Researcher: The target is a putative PDDEXK endonuclease from Endozoicomonas.

Target sequence: MSINSRQKGAAAEREFCKELLSLADIKLVRNLEQTRSGGFDLIPENQAQAQSWPWAIEVKRYASVTDSKIHGWLKQAVEQAELADKTPVLAYRADRQEWKVMLPVGQWNITPVPRGVEAYQWVTVDMGLASVVLAGSLNLQTTESMHRR

Starting minibinder sequence: MEQYIEQIEAGLAELAKSDDPEIQELYQKMSKKFKEKLAEAKEKGDEKILQDFMIELVLEGLELALKFFKQGQLPQNPPMMLFLSHFFPIKIN

Computed backbone of the complex, before any changes:
């Protein structure tokens, strides 16, 4: 059971990353140097982008999805984001359904103050819309490469 | 209630700056709808009306931003990127 859950989680992360690469040319990899129970962070392959990547993405792939499961996954995503000093994102998919991505709409677009799921206004979008937000974070950060030139 | 008004107005102000006709169409539509929702929220004392409108505004903006993104034009559209930055942690230089 636990081995199957870890294998399913890793496969889910690879599936999510493959679709994001296809939609938005965003290359995320599993950060093997960050070990925690439950998985690895998804970060840009480019090291300069990875250093300023603002997102902590939780990826869940299950046969079925319920509101209760989603709420629990959001709580996990917020907790993990707090530990990493990042902004939480939840991506989930049920069998026979498309990926859904829950993005936090920030109050006043300032430093987030994560105090639980209710601290955020969540919007649920498909992968296409999610990729716009995620790509926007990369575009702003690409100018910091090659500073010594 | 005032924090939502300020955030919505900041987003709409970014859209208003564009001379792109699709962005102006979005601006006109959402600005008109905002006036209606603001009046309703104040009459009923119900800020959830503004919260729901803000999410609608964000979704409409994302749909248009996706169109520009597919055309390879989003990074070259400062009003659209600045609009998004009011709702998501996107830094604009």
């Amino acid at each position: 059971m636990s081995i199957n859950s870890r294998q399913k989680g890793a496969a889910a992360e690879r599936e999510f990353c493959k679709e994001l690469l296809s939609l938005a040319d965003i290359k995320l990899v599993r950060n093997l140097e960050q070990t925690r129970s439950g998985g690895f962070d998804l970060i840009p392959e480019n090291q300069a982008q990875a250093q300023s990547w603002p997102w902590a993405i939780e990826v869940k792939r299950y046969a079925s999805v319920t509101d209760s499961k989603i709420h629990g996954w959001l709580k996990q995503a917020v907790e993990q984001a707090e530990l990493a000093d990042k902004t939480p994102v939840l991506a989930y998919r049920a069998d026979r359904q498309e990926w859904k991505v829950m993005l936090p709409v920030g109050q006043w677009n300032i430093t987030p103050v994560p105090r639980g799921v209710e601290a955020y206004q969540w919007v649920t979008v498909d992968m296409g819309l999610a990729s716009v937000v995620l790509a926007g974070s990369l575009n702003l950060q690409t100018t910091e490469s090659m500073h010594r030139r | 209630m005032e924090q939502y008004i300020e955030q919505i107005e900041a987003g709409l102000a970014e859209l208003a700056k564009s001379d792109d006709p699709e962005i102006q169409e979005l601006y006109q539509k959402m600005s008109k709808k905002f006036k209606e929702k603001l009046a309703e929220a104040k009459e009923k004392g119900d800020e959830k009306i503004l919260q729901d409108f803000m999410i609608e505004l964000v979704l409409e903006g994302l749909e248009l931003a996706l169109k520009f993104f597919k055309q390879g034009q989003l990074p070259q559209n400062p009003p659209m990127m600045l609009f998004l930055s009011h709702f998501f942690p996107i830094k604009i230089n």

Modeller: The structures and binding effects, however plausible, are computed rather than measured.

Researcher: Are the binder changes Tyr4→His and Leu59→Ile bad news for binding?

Modeller: Neither good nor bad, as predicted, so the starting design remains the baseline. Position 4, in helix 1, only grazes target Gln121 with either side chain. In helix 3, Ile59 rests against target Val123 as leucine does, suggesting that either aliphatic residue suits this spot.

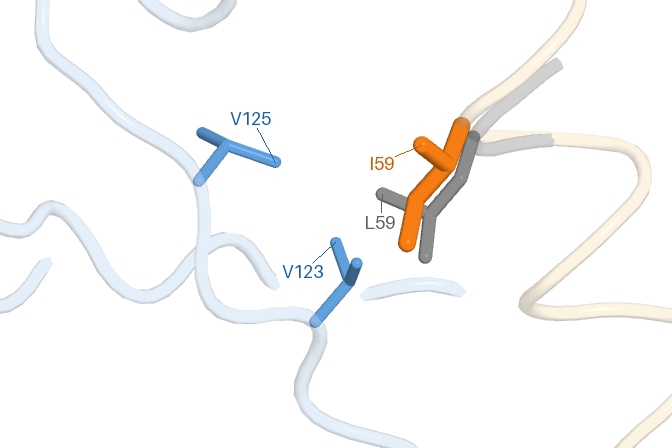
Binder Leu59→Ile near target Val123 and Val125, with the old side chain gray, the new one orange and target residues blue. Each close-up shows one of several predicted models, with close polar atoms joined by dashes; the discussion ignores those that don't recur across predictions.

Researcher: Does the candidate with Ala65→Val and Phe88→Asp bind better than the baseline?

Modeller: No, predicted binding declines sharply, and no reliable bound arrangement emerges. Ala65 in helix 3 only brushes target Val132, whereas loop residue Phe88 nestles against target Leu103, Val105 and Val133. A charge on that nonpolar patch is the likelier problem, though the changes come together.

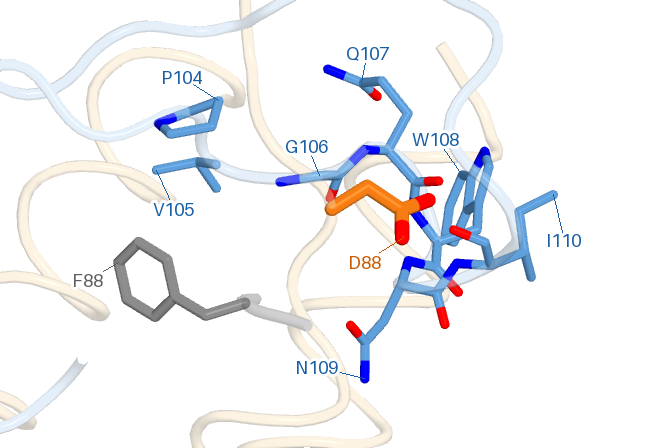
Binder Phe88→Asp, overlaid on the earlier pose, beside target Pro104 through Ile110.

Researcher: Does Gln7→Asn reduce the binder's hold?

Modeller: No, the predicted hold becomes firmer, and this is the new baseline. Gln7 in helix 1 hydrogen-bonds to the target's Gly106 backbone and leans on its Gln107. The shorter asparagine hardly reaches either, so the contacts don't explain the gain.

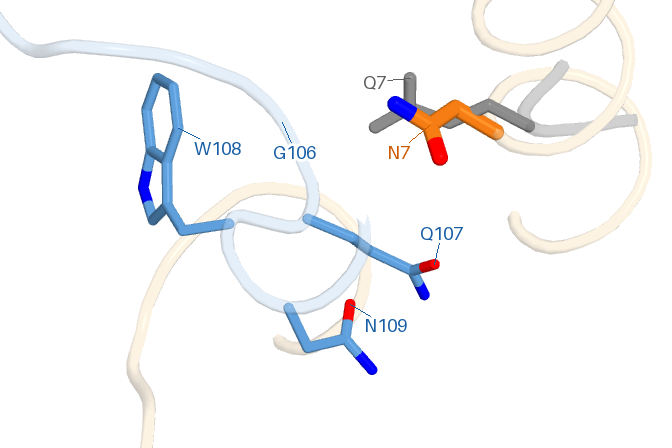
Binder Gln7→Asn near target Gly106, Gln107 and Trp108.

Researcher: Is adding Gln3→Lys and Lys91→Asn bad news?

Modeller: No, it's good news for predicted binding, and both carry forward. Position 3 moves from target Ile110 to Trp108, whose ring may suit lysine's long, positively charged side chain. Binder Tyr4 and Asn7 also meet that ring, and Asn7 gains a hydrogen bond to the target's Gln107 backbone. Loop position 91 keeps its backbone bond with target Gly136 and contact with Ser137, but leaves Asn139. Neither change can be credited alone.

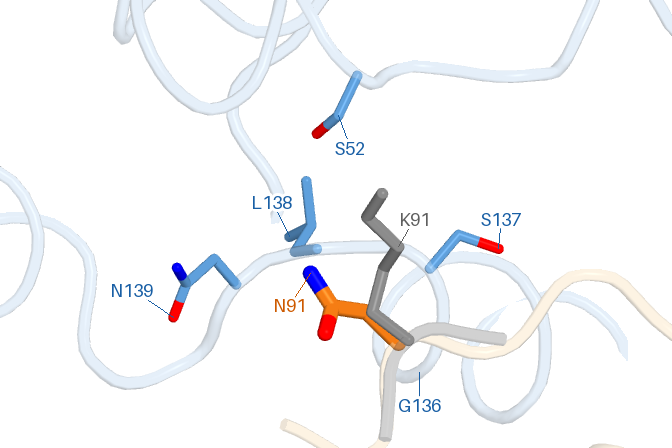
Binder Lys91→Asn near target Gly136, Ser137 and Asn139.

Researcher: Do Phe87→Tyr and Phe88→Tyr improve on that baseline?

Modeller: No, modelled binding declines. Position 87, in helix 4, stays against target Val105 but loses its backbone hydrogen bond with Gly106. Position 88 keeps target Trp55, Leu103, Val105 and Val133 but loses Pro104, and binder Asn7 gives up its hydrogen bond. The added hydroxyls may fit poorly on this nonpolar surface.

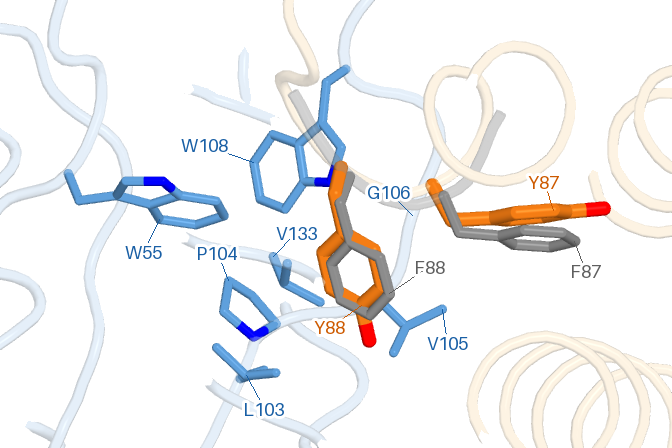
Binder Phe87→Tyr and Phe88→Tyr among target Trp55, Leu103, Val105 and Gly106.

Researcher: Do Phe69→Arg and Pro78→Ile loosen the hold?

Modeller: No, it is predicted to tighten, and both join the baseline. Phe69 in helix 3 only skims target Ala135, while arginine lies against target Val132 and hydrogen-bonds to the Ala24 backbone. Its long stem and polar tip plausibly serve both roles. Position 78 in helix 4 has no lasting target contact either way, but replacing proline could affect that helix, so the credit is uncertain.

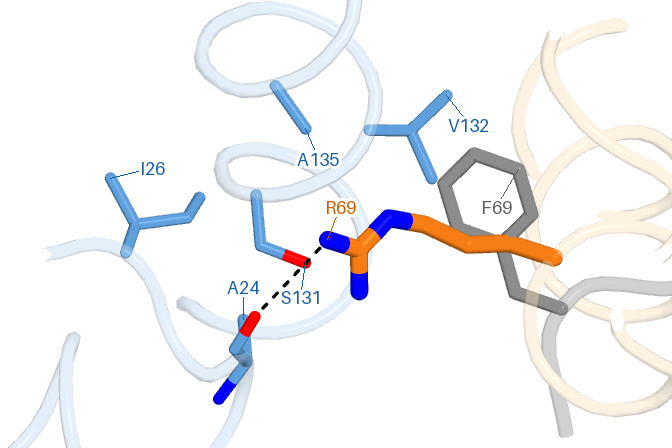
Binder Phe69→Arg near target Ala24, Val132 and Ala135.

Researcher: Is Ile55→Tyr bad news for binding?

Modeller: Yes, the prediction is worse. Ile55 in helix 3 fits against target Val105, Gln121 and Val123, while tyrosine merely brushes Gln121 and Trp122. The ring seems too bulky for a site that suits a compact, branched side chain.

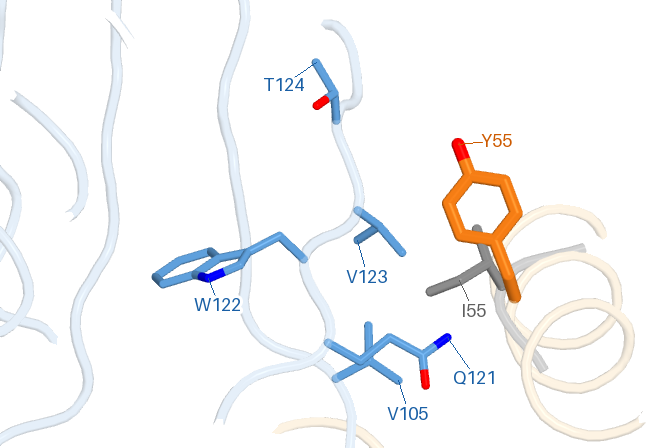
Binder Ile55→Tyr near target Val105, Gln121, Trp122 and Val123.

Researcher: Does binding improve with Ala65→Tyr and Phe87→Asp?

Modeller: No, predicted binding falls steeply, and the binder cannot be placed with confidence. In the baseline, Ala65 sits just within reach of target Val132, while Phe87 covers target Val105 and forms a backbone bond with Gly106. Crowding at 65, a charge at 87, or both could be responsible.

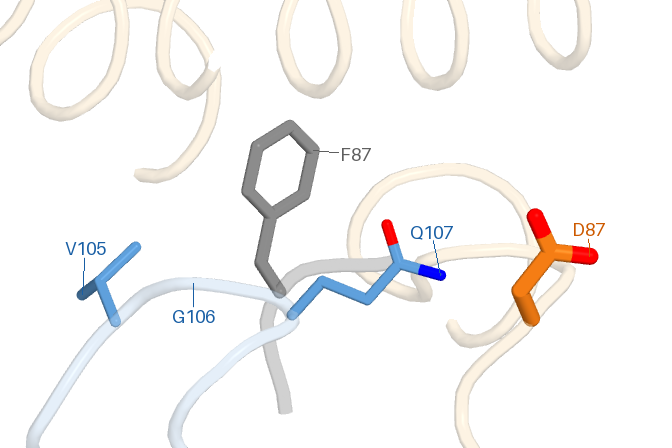
Binder Phe87→Asp, overlaid on the earlier pose, beside target Val105, Gly106 and Gln107.

Researcher: Do Met81→Phe and Ile90→Tyr weaken the hold?

Modeller: Yes, the computed hold is reduced. Met81 in helix 4 only grazes target Gly136, whereas phenylalanine meets Gly136, Asn139 and Leu140. Loop position 90 keeps target Gly136, adding Ser137 and a hydrogen bond to the Val133 backbone. However, binder Arg69 trades its bond to target Ala24 for one to Ser131, and binder Pro89 loses its bond to target Ser137. The new contacts may displace more useful ones.

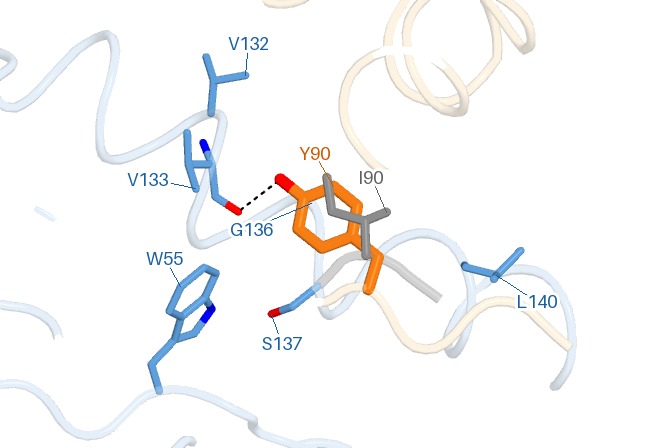
Binder Ile90→Tyr near target Val133, Gly136 and Ser137.

Researcher: Are Leu66→Ile and Ser85→Phe bad news?

Modeller: Yes, very bad news for predicted binding. Position 66 in helix 3 contacts target Gly128, Leu129 and Val132 either way. Ser85 in helix 4 lightly touches target Ile110, but phenylalanine instead engages Val133, Gly136, Ser137 and Leu140, and the binder shifts. The large ring may force that move, though isoleucine could contribute.

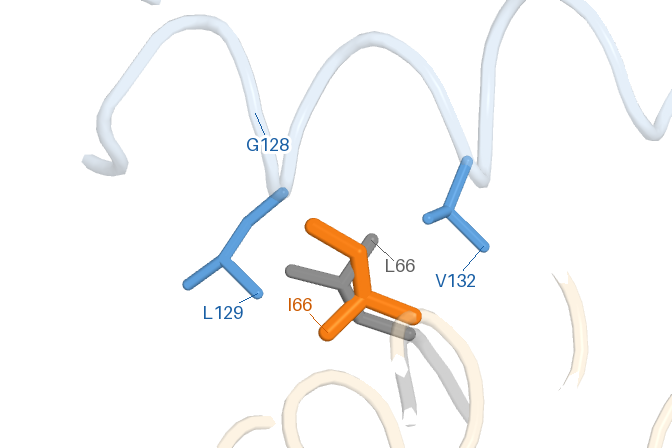
Binder Leu66→Ile near target Gly128, Leu129 and Val132.

Researcher: Does the candidate with Tyr4→His and Ile92→Phe bind better?

Modeller: No, predicted binding declines. Tyr4 rests on target Trp108, while histidine only skims Gln121. Loop position 92, previously without a steady partner, reaches target Leu140 as binder Pro75 loses it. Histidine appeared harmless earlier, before Tyr4 had its tryptophan contact, so either that context or Phe92 could explain the difference.

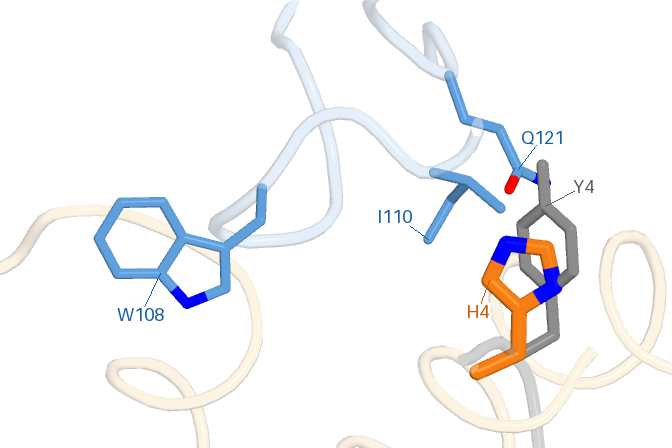
Binder Tyr4→His near target Trp108, Ile110 and Gln121.

Researcher: Do Tyr4→Phe and Leu84→Tyr reduce the hold?

Modeller: Yes, the modelled hold is greatly reduced. Position 4 loses target Trp108 and finds no steady replacement. Position 84 in helix 4 goes from brushing target Val132 to pressing on Gly136 and Leu140. The binder moves, and its Arg69 leaves target Ala24 for Ser131. Extra bulk at 84 or the missing hydroxyl at 4 may unsettle the fit.

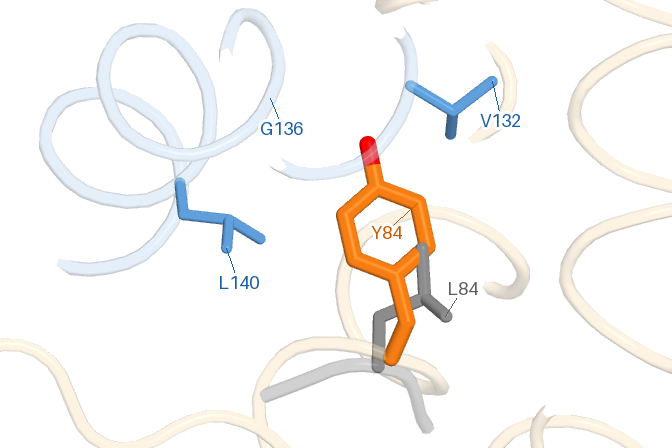
Binder Leu84→Tyr near target Val132, Gly136 and Leu140.

Researcher: Is Arg69→Leu with Phe87→Tyr bad news?

Modeller: Yes, binding is expected to weaken. Leucine keeps target Val132, but its side chain cannot hydrogen-bond to Ala24. Tyr87 this time retains both target Val105 and the backbone bond with Gly106. That points toward the lost arginine bond, although Tyr87 also appears in an earlier weaker candidate.

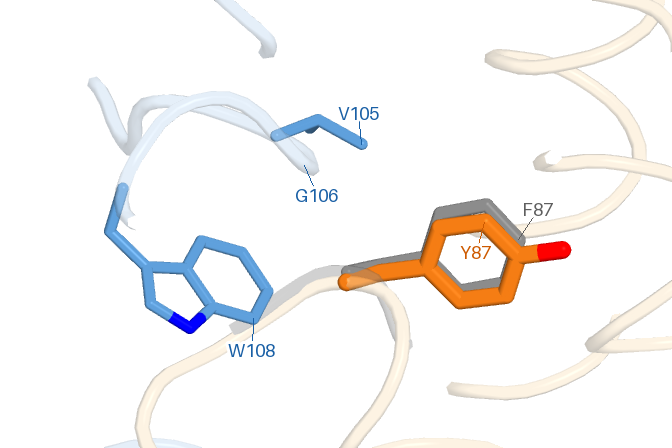
Binder Phe87→Tyr near target Val105, Gly106 and Trp108.

Researcher: Do Val58→Glu and Asn91→Phe improve binding?

Modeller: No, predicted binding is far poorer. Position 58 in helix 3 still meets target Val105, but now brings a carboxylate to a nonpolar surface, probably at a cost. Nearby, binder Ile55 loses target Gln121 and Val123. Asn91 has no steady contact in this baseline, while phenylalanine reaches target Leu140, with an effect that can't be separated.

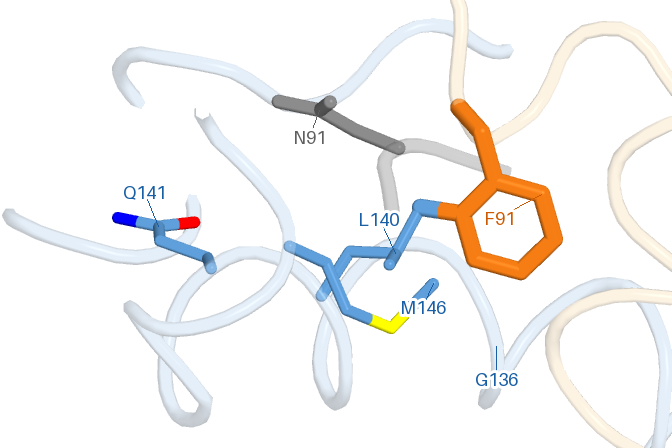
Binder Asn91→Phe near target Gly136, Leu140 and Gln141.

Researcher: Do Ser85→Asp and Phe88→Asn loosen the hold?

Modeller: Yes, the predicted hold is much weaker, and the binder changes position. Asp85 contacts target Leu140 instead of grazing Ile110. Asn88 only brushes target Trp55 and Gly106, giving up Leu103, Val105 and Val133. A small polar side chain probably cannot replace the ring, though the new charge may hurt too.

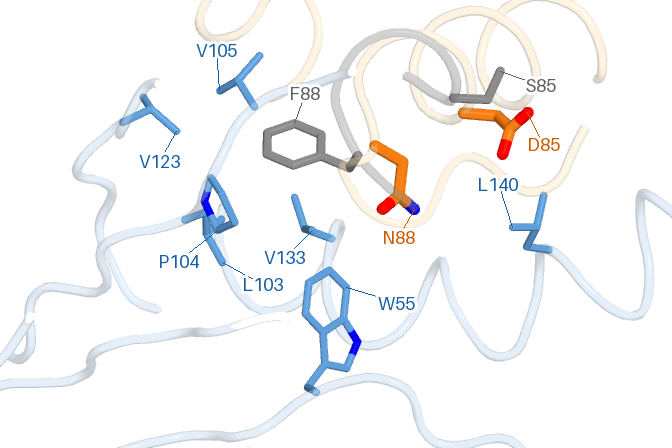
Binder Phe88→Asn and Ser85→Asp among target Trp55, Leu103, Val105, Val133 and Leu140.

Researcher: Is Phe88→Leu alone bad news?

Modeller: Yes, predicted binding drops sharply. Phenylalanine sits snugly against target Trp55, Leu103, Val105 and Val133, whereas leucine makes only glancing contacts there. Binder Pro89 also loses target Pro54 and its bond to Ser137. This isolated change suggests that being nonpolar is not enough, and that the ring's size and shape matter.

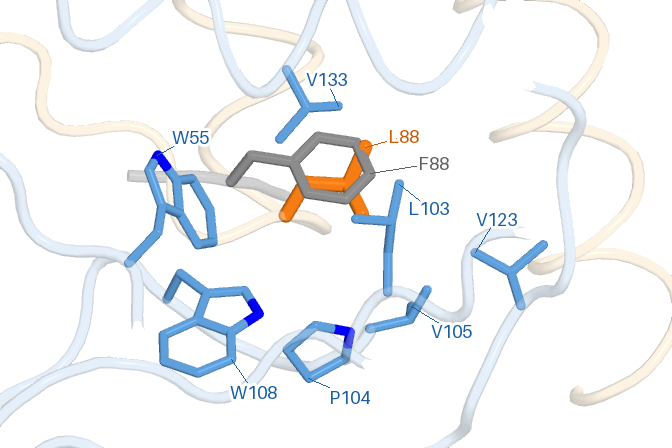
Binder Phe88→Leu among target Trp55, Leu103, Val105 and Val133.

Researcher: Which design is best overall?

Modeller: The one carrying Gln3→Lys, Gln7→Asn, Phe69→Arg, Pro78→Ile and Lys91→Asn. Its predicted binding is far better than the starting design's, with a confidently modelled interface.

Final sequence: MEKYIENIEAGLAELAKSDDPEIQELYQKMSKKFKEKLAEAKEKGDEKILQDFMIELVLEGLELALKFRKQGQLPQNIPMMLFLSHFFPININ

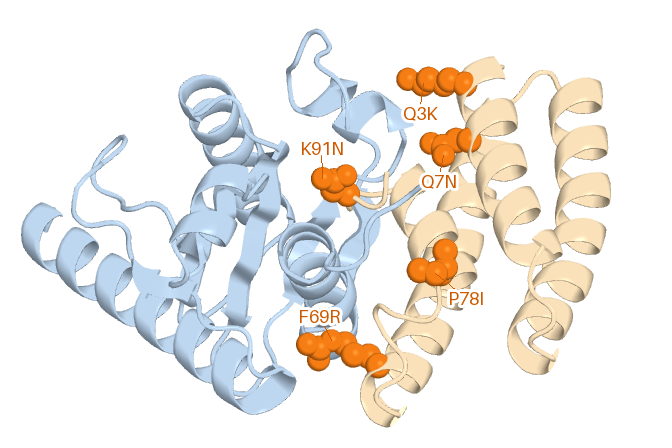
The whole final complex, with the target pale blue, the binder pale orange and side chains that differ from the start as orange spheres.

Researcher: What does this target want from a binder?

Modeller: The predictions favor a closely fitted nonpolar core. Binder Phe88 covers target Trp55, Leu103, Val105 and Val133, with binder Phe87 alongside. Helix 3 lays the aliphatic Ile55, Val58, Leu59, Leu62 and Leu66 across target Val105, Val123, Leu129 and Val132. Single changes support Phe88 and Ile55 most directly.

Around that core, they favor polar groups that reach the target's backbone: binder Asn7 to target Gln107, and binder Arg69 to target Ala24. Binder Lys3 and Tyr4 add a long chain and a ring against target Trp108. Of these four, only Asn7 is supported by a change made alone.

The predictions argue against smaller or polar residues at binder position 88 and a bulky ring at 55. Less certainly, because those changes are paired, they also disfavor acids at 58 or 87, tyrosine at 87, and large aromatics at 81, 84, 85 or 90 to 92, even where these add contacts.